Mutations in an antibody Fv directed at a bacterial DUF7734 domain-containing protein

Target, a bacterial DUF7734 domain-containing protein: MNIGKQLEQYTLKNPQEVLLVTIAVDGEEEEISIFKGFSSSLTRSTPYDPDIPIIPETARVIKIDRLASPYHPLNPRYIQENLTLEEMQSLLIN

Starting Fv: VH: EVQLVQSGAEVKKPGESLKISCKGSGYTFSNHWMGWVRQMPGKGLEWMGDIDPRFGDIYYSEKFKVQVTISADKSISTAYLQWSSLKASDTAMYYCARYSQPSGKLSIYWGQGTLVTVSS VL: DIVMTQTPLSLSVTPGQPASISCRSSQSLDKSNGQRTLHWYLQKPGQSPQLLIYEVSNRAEGVPDRFSGSGSGTDFTLKISRVEAEDVGVYYCMQTYNPHITFGQGTKVEIK

Predicted starting complex, target first:
């Protein structure tokens, strides 16, 4: 199961949380919001394409933040900041 | 380019209903919160509330929560502010505002405003 | 609701002179995680408001470095080191400490 799907599953099991995922793709940083099993790009303006994953397999995960839902950009409520992929995967095991 | 285009000016009488709109383009509408701000003539800015169009979460200012309804239709990229019964004191400029990324470069995009005039 | 109080409400400045605007909140805006929740807006005559400073001291994109913000707790300051003609308008502070966002009353800045 790819990392994008694992993170989506985490938010299905934890509907009170939002994940903010910072990735590097093609030399650029992107931010992705994951909530209740849905991933959304916060930085891309390109049209949605259901054949292209929001977190591509070529992406390098820079960090993951856990927030209390709902995610409000003017009032973010962080639970944990700057998790590495490995640290986040430890939470996925439960 | 991000653009917020609001519906045109309104002249209404007390007791009438009204629904004004804010259409977002140049971005994925459902991914960003949309706020509403009132400015009475010659007065300052008042936040009225905001909505997350994807999931429907709404926060209202205490002052406005029984006076207006905030809604959105993500299928047409449009947010709404609605009164069931206007009062003369509702005469004001109304702005929509889209909140941008929190990644250290926070910015807010504003609509052009909708002037609502309520008089007998 | 958190009450935001600005002083002065009006300011008339000779071009090239500094200006300072105070914003006081009815409660501390400090969060235990270090998050900053005070922001500044400028509304130029006939225009929509625009974000000037976010999270106390960070200039929004395109904002000149003559604008600076500072403060903590309940007391915050916006400074303009040398006021220029294009700086005319009404300045507002805004808090995002809780979901019930509030603005200060505004400070009108004019050139004399």
């Amino acid at each position: 199961m790819n990392i994008g799907k694992q993170l989506e599953q985490y938010t299905l099991k934890n509907p009170q949380e939002v994940l903010l995922v910072t990735i590097a793709v093609d030399g650029e940083e992107e931010e992705i919001s994951i909530f209740k099993g849905f991933s959304s790009s916060l930085t891309r303006s390109t049209p949605y394409d259901p054949d292209i994953p929001i977190i591509p397999e070529t992406a390098r995960v820079i960090k993951i933040d856990r927030l209390a839902s709902p995610y409000h950009p003017l009032n973010p409520r962080y639970i944990q900041e700057n998790l590495t992929l490995e640290e986040m995967q430890s939470l996925l095991i439960n | 380019e991000v653009q917020l285009v609001q519906s045109g000016a309104e002249v209404k009488k007390p007791g009438e209903s009204l629904k004004i709109s804010c259409k977002g383009s140049g971005y994925t509408f459902s991914n960003h919160w949309m706020g509403w701000v009132r400015q009475m003539p010659g007065k300052g800015l008042e936040w009225m509330g905001d909505i997350d169009p994807r999931f429907g979460d709404i926060y209202y200012s205490e002052k406005f929560k029984v006076q207006v309804t905030i809604s959105a239709d993500k299928s047409i990229s449009t947010a709404y502010l609605q009164w069931s019964s206007l009062k003369a004191s509702d005469t004001a400029m109304y702005y929509c505002a889209r909140y941008s990324q929190p990644s250290g470069k926070l910015s807010i995009y504003w609509g052009q405003g909708t002037l609502v005039t309520v008089s007998s | 609701d958190i009450v935001m109080t600005q002083t002065p409400l009006s300011l008339s400045v000779t071009p090239g002179q500094p200006a300072s605007i105070s914003c006081r909140s009815s409660q501390s805006l400090d969060k235990s995680n270090g998050q900053r929740t005070l922001h500044w807006y400028l509304q130029k005559p006939g225009q929509s408001p625009q974000l000037l400073i976010y999270e106390v001291s960070n200039r929004a994109e395109g904002v000149p470095d003559r604008f600076s913000g500072s403060g903590s707790g309940t007391d915050f300051t916006l400074k303009i080191s040398r006021v220029e003609a294009e700086d005319v308008g009404v300045y507002y502070c805004m808090q995002t400490y809780n979901p019930h966002i509030t603005f200060g009353q505004g400070t009108k800045v004019e050139i004399k």

Every structure and every effect on binding described here is computed rather than measured.

(1) Predicted binding improves greatly after H:Ser103→Leu (H: and L: mark the antibody's heavy and light chains, target residues have no prefix, and each chain is numbered sequentially). The serine, in CDR-H3, only grazes Glu31. Leucine rests against Glu29, Glu31 and Thr43, and its backbone hydrogen-bonds to Glu31, although H:Tyr99 loses contact with Pro73. These polar target side chains have aliphatic portions, which leucine probably helps bury. This mutant becomes the incumbent, the design on which further mutations are made.

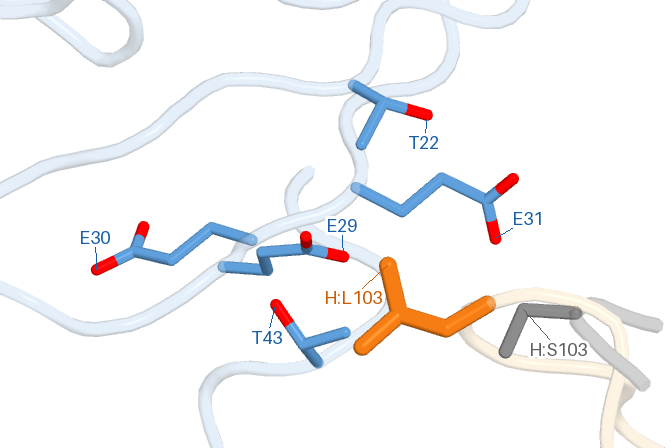
H:Ser103→Leu near Glu29, Glu31 and Thr43, with the old side chain gray, the new one orange and target residues blue. These views use one predicted model apiece and draw its polar contacts as dashes; some don't hold up in repeat predictions, and the text doesn't count them.

(2) L:Gln35→Trp is evaluated for its effect on binding, and the prediction is unfavorable. The CDR-L1 glutamine lies against Pro76 and hydrogen-bonds to its backbone. Tryptophan keeps the packing without the bond, while H:Tyr99 regains Pro73. The bulky indole may suit this spot less well than a smaller polar group. The incumbent stands.

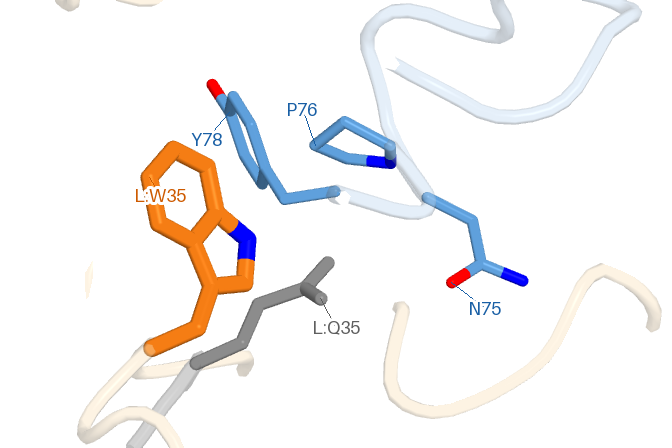
L:Gln35→Trp beside Asn75, Pro76 and Tyr78.

(3) With H:Arg54→Val and L:Asn98→Gln together, modelled binding worsens. The CDR-H2 arginine hydrogen-bonds to Ser40, whereas the short, nonpolar valine finds no lasting contact, and H:Asn31 also loses its bond to the Ser41 backbone. In CDR-L3, either amide merely brushes Asn75. The lost bonds to the target strand are the likelier cause, though neither mutation is tested alone. Both are dropped.

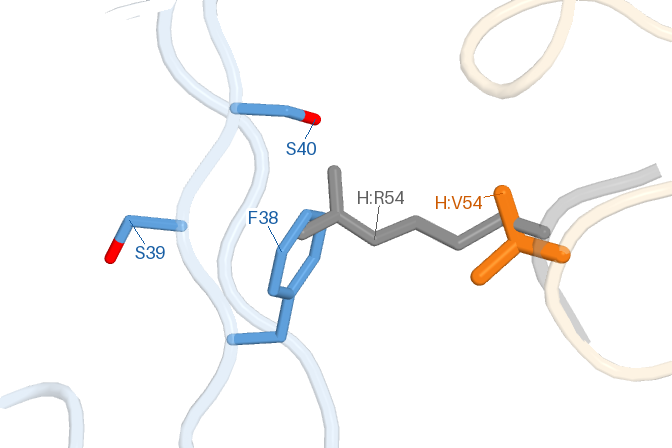
H:Arg54→Val with Phe38, Ser39 and Ser40.

(4) For H:Leu103→Asn, the computed verdict on binding is strongly unfavorable. Asparagine preserves the backbone hydrogen bond to Glu31 but gives up the packing against Glu29, Glu31 and Thr43. Since the side chains are similar in size, leucine's advantage appears to come from its nonpolar surface. Leucine stays.

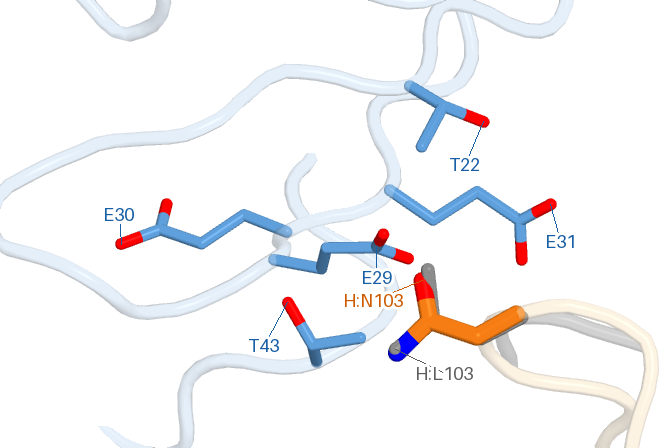
H:Leu103→Asn with Glu29, Glu31 and Thr43.

(5) Under L:Met94→Ile, predicted affinity moves downward. Neither residue at this CDR-L3 position touches the target consistently, and the only new contact is between H:Pro102 and Leu42. The contacts do not explain the decline, although a β-branched residue might alter how the loop is supported. Methionine is retained.

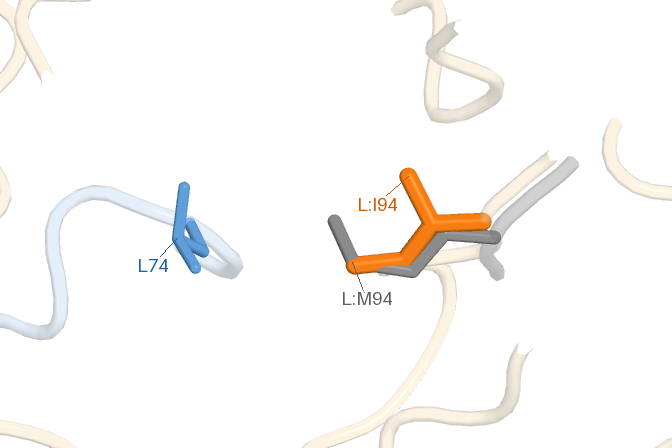
L:Met94→Ile shown with Leu74.

(6) Modelled binding improves after L:Ile101→Phe. Isoleucine, in CDR-L3, touches only Leu74, while phenylalanine reaches His72 and Asn75 as well. Its broad, flat ring plausibly covers this target loop more fully. The mutant, which also carries H:Leu103, becomes the incumbent.

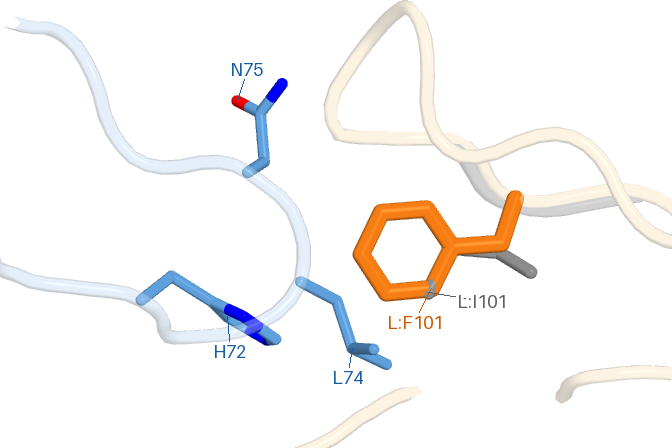
L:Ile101→Phe beside His72, Leu74 and Asn75.

(7) H:Pro102→Val is assessed, and its predicted effect on binding is neutral. The CDR-H3 proline lies against Leu42, and valine adds Thr43. Elsewhere, H:Gln101 meets Pro73, and H:Tyr59 trades Pro70 for packing and a hydrogen bond with Asn75. The rearrangement brings no clear net benefit, and proline remains.

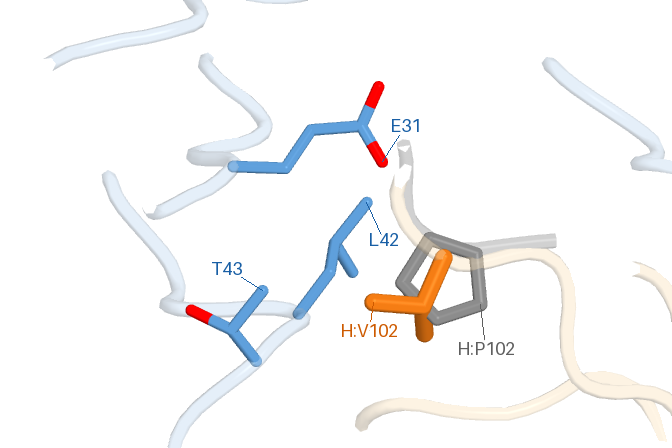
H:Pro102→Val with Glu31, Leu42 and Thr43.

(8) When H:Gly26→Tyr is combined with H:Asp50→Tyr, predicted binding worsens sharply. In the incumbent, the CDR-H1 glycine scarcely reaches Ser45, while the CDR-H2 aspartate sits against His72 and hydrogen-bonds to it. The mutant cannot be placed reliably on the target, so its contacts are unknown. A large ring could crowd out the histidine, but the loss of a flexible glycine may also matter. Neither mutation is kept.

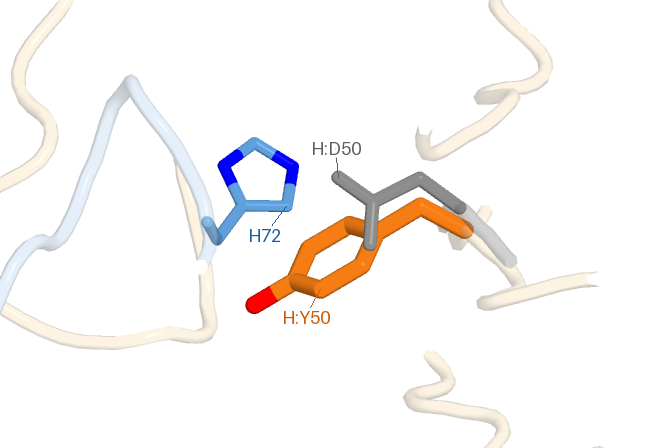
H:Asp50→Tyr shown with His72.

(9) For H:Ser100→Thr, the computed verdict is neutral. Both residues make only glancing contact with Leu42 and Pro73 from CDR-H3, so the added methyl group seems to find little to bury. The incumbent is unchanged.

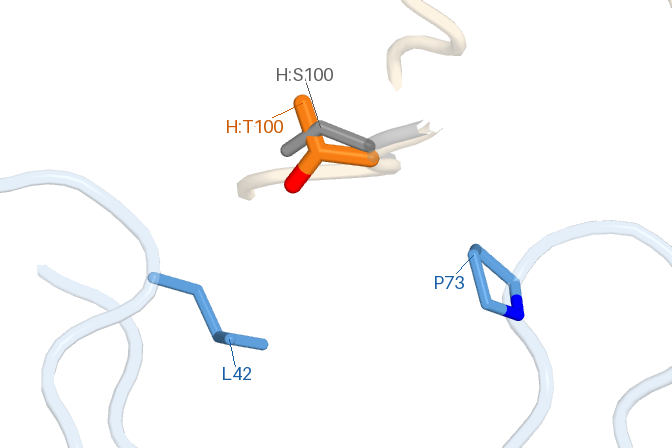
H:Ser100→Thr near Leu42 and Pro73.

(10) Under H:Trp33→Tyr, expected affinity falls. The CDR-H1 tryptophan spans Pro70, His72 and Pro73 and hydrogen-bonds to the Tyr71 backbone. Tyrosine keeps that bond and lies against Tyr71, His72 and Pro73, but misses Pro70. H:Phe55 gains contact with Lys36, while the backbones of L:Thr96 and L:Tyr97 lose their bonds to Asn75. The larger indole probably seats the target loop better, and it is retained.

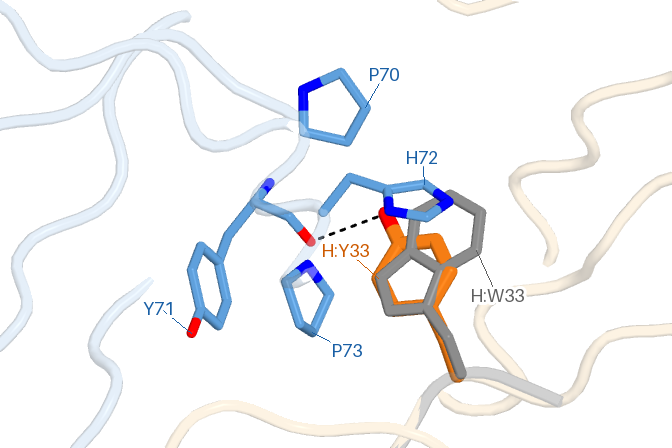
H:Trp33→Tyr with Pro70, Tyr71, His72 and Pro73.

(11) Predicted binding remains comparable after L:Gln35→Thr. Threonine still touches Pro76 but no longer bonds to its backbone. Asn75 gains a hydrogen bond from L:Lys31 and loses those to the L:Thr96 and L:Tyr97 backbones. The Pro76 bond thus appears dispensable or replaceable, which suggests that its loss alone does not account for the tryptophan result in mutant 2. Glutamine stays.

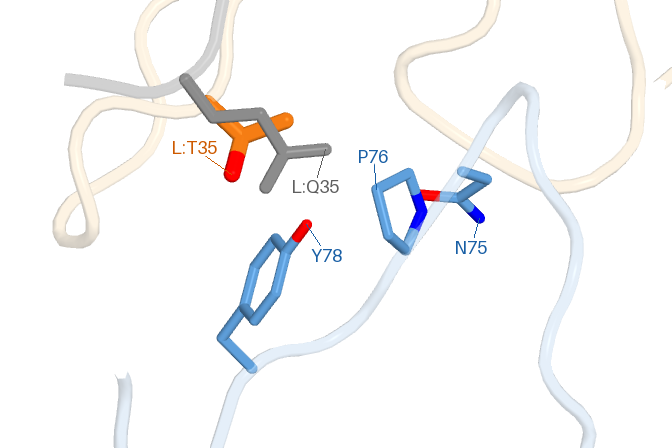
L:Gln35→Thr beside Asn75, Pro76 and Tyr78.

(12) H:His32→Trp and L:Thr96→Tyr are evaluated together, and the prediction for binding is strongly unfavorable. The CDR-H1 histidine rests on Leu42. The CDR-L3 threonine touches Leu74, hydrogen-bonds to that residue's backbone, and bonds through its own backbone to Asn75. No dependable model of the mutant complex emerges. Either enlargement could overfill a close-fitting site, and the incumbent stands.

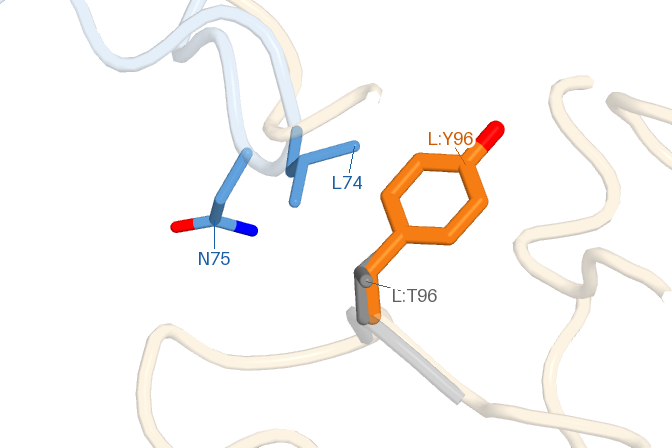
L:Thr96→Tyr near Leu74 and Asn75, with the mutant laid onto the incumbent's pose.

(13) With H:Phe55→Glu and L:Thr96→Ile, modelled binding worsens greatly. The CDR-H2 phenylalanine meets Phe35 and Phe38, whereas glutamate keeps Phe35, loses Phe38 and forms a salt bridge with Lys36. Isoleucine, which has no hydroxyl, still touches Leu74 but makes none of the threonine's hydrogen bonds. H:Asp57 and H:Tyr59 also leave Pro70, and L:Tyr97 loses its bond to Asn75. The salt bridge apparently cannot offset these losses, though each mutation's share is unresolved. Both are discarded.

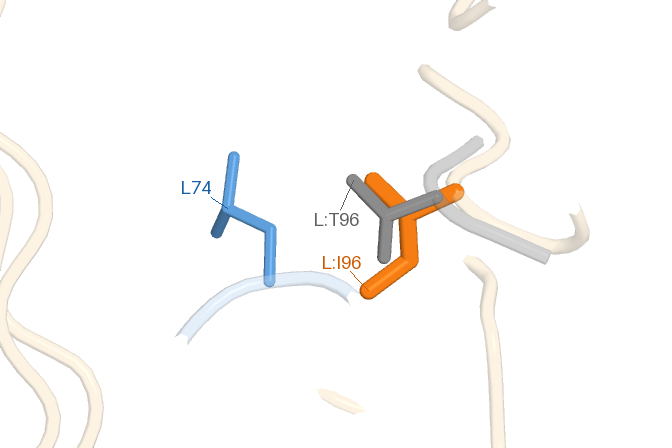
L:Thr96→Ile shown with Leu74.

(14) In the case of L:Tyr97→Ser, the predicted effect is neutral. This CDR-L3 tyrosine engages Asn75 through a backbone hydrogen bond, and serine only skims the same residue. Neither the ring nor that bond seems essential. The incumbent keeps tyrosine.

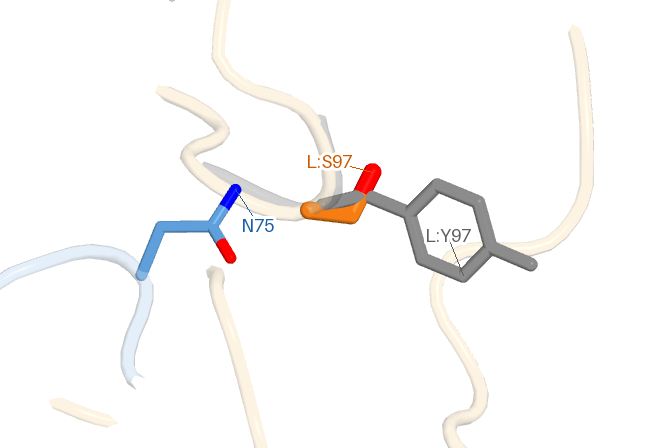
L:Tyr97→Ser near Asn75.

(15) Under H:Leu106→Thr, computed affinity declines. The CDR-H3 leucine presses against Leu74, which the shorter, more polar threonine hardly reaches. A new contact between H:Gln101 and Pro73 does not appear to make up for the lost hydrophobic pairing. Leucine is retained.

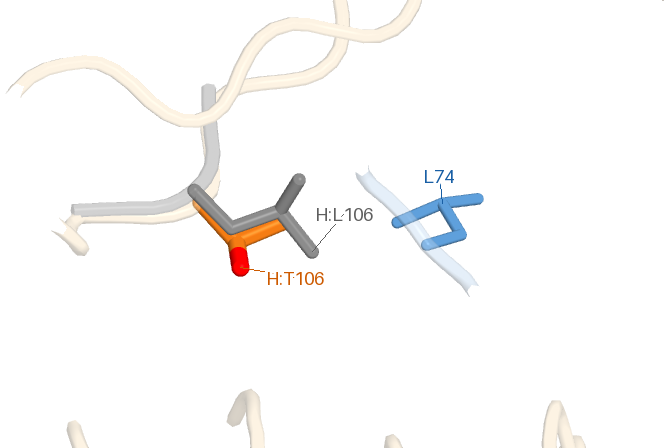
H:Leu106→Thr beside Leu74.

(16) Predicted binding deteriorates after H:Tyr99→Trp. Either ring lies against His72 and Leu74 from CDR-H3, and H:Phe55 gains contact with Lys36, so the contacts offer no clear explanation. The indole may simply fit the available space less comfortably. Tyrosine stays.

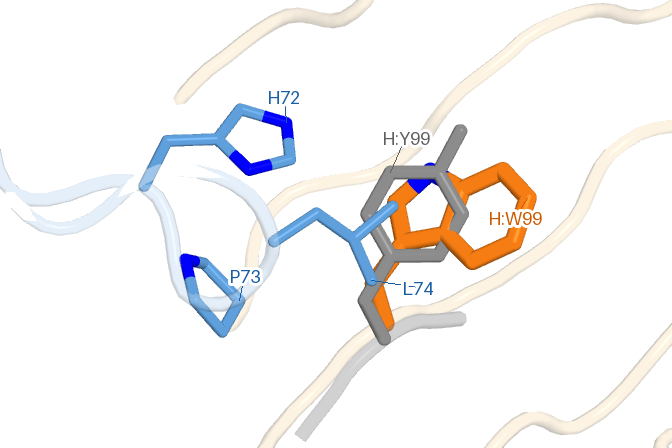
H:Tyr99→Trp with His72, Pro73 and Leu74.

(17) H:Arg54→Lys and H:Gln101→Lys are assessed as a pair, and the prediction for binding is favorable. H:Lys54 preserves the hydrogen bond to Ser40 that valine could not make. In CDR-H3, the glutamine only brushes Glu31, Tyr71 and Pro73, whereas H:Lys101 settles against Pro73, presumably through its methylene chain. That packing may contribute, but the gain cannot be assigned to either mutation alone. Both are kept.

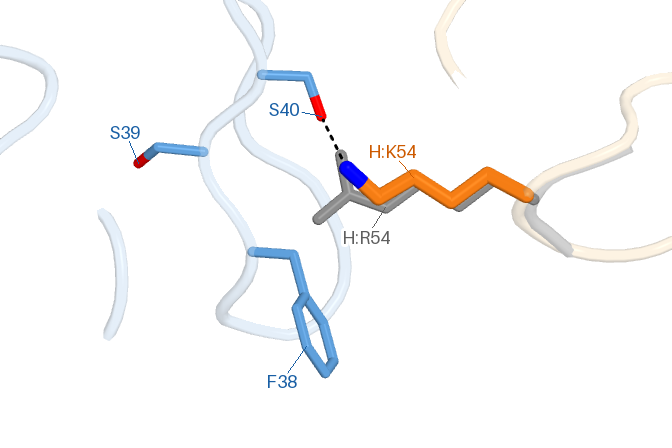
H:Arg54→Lys with Phe38, Ser39 and Ser40.

The best design overall is mutant 17, which carries H:Arg54→Lys, H:Gln101→Lys, H:Ser103→Leu and L:Ile101→Phe. It is predicted to bind far better than the starting Fv, and its interface is modelled with confidence.

Final Fv: VH: EVQLVQSGAEVKKPGESLKISCKGSGYTFSNHWMGWVRQMPGKGLEWMGDIDPKFGDIYYSEKFKVQVTISADKSISTAYLQWSSLKASDTAMYYCARYSKPLGKLSIYWGQGTLVTVSS VL: DIVMTQTPLSLSVTPGQPASISCRSSQSLDKSNGQRTLHWYLQKPGQSPQLLIYEVSNRAEGVPDRFSGSGSGTDFTLKISRVEAEDVGVYYCMQTYNPHFTFGQGTKVEIK

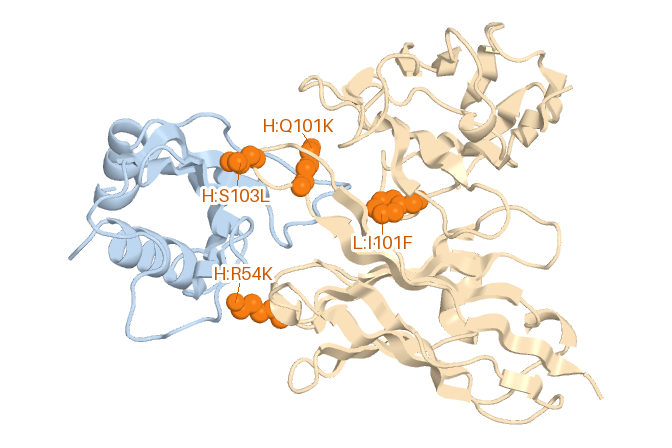
The final complex, with the target pale blue, the Fv pale orange and the side chains that differ from the start as orange spheres.

The predictions favor a binder that encloses the target loop from Pro70 to Pro76 with well-fitted aromatic and aliphatic side chains. H:Trp33 spans Pro70 to Pro73, H:Tyr99 and L:Phe101 meet His72 and Leu74, and H:Leu106 adds nonpolar cover for Leu74. Compact polar residues sit among them, with H:Asp50 bonding to His72 and L:Thr96 to the Leu74 backbone, although the case for these rests on double mutants.

Beyond that loop, the clearest predicted preference is for a nonpolar side chain, H:Leu103, against the Glu29 to Glu31 strand and Thr43. Paired mutations more tentatively support a long hydrogen-bond donor such as H:Lys54 for Ser40, the aromatic H:Phe55 for Phe35 and Phe38, and H:Lys101 beside Pro73.

The predictions disfavor polar replacements for H:Leu103 or H:Leu106, a smaller ring in place of H:Trp33, tryptophan in place of H:Tyr99 or L:Gln35, and probably bulky rings in place of H:Asp50 or L:Thr96. They also favor leaving L:Met94 intact, even though it makes no lasting contact with the target.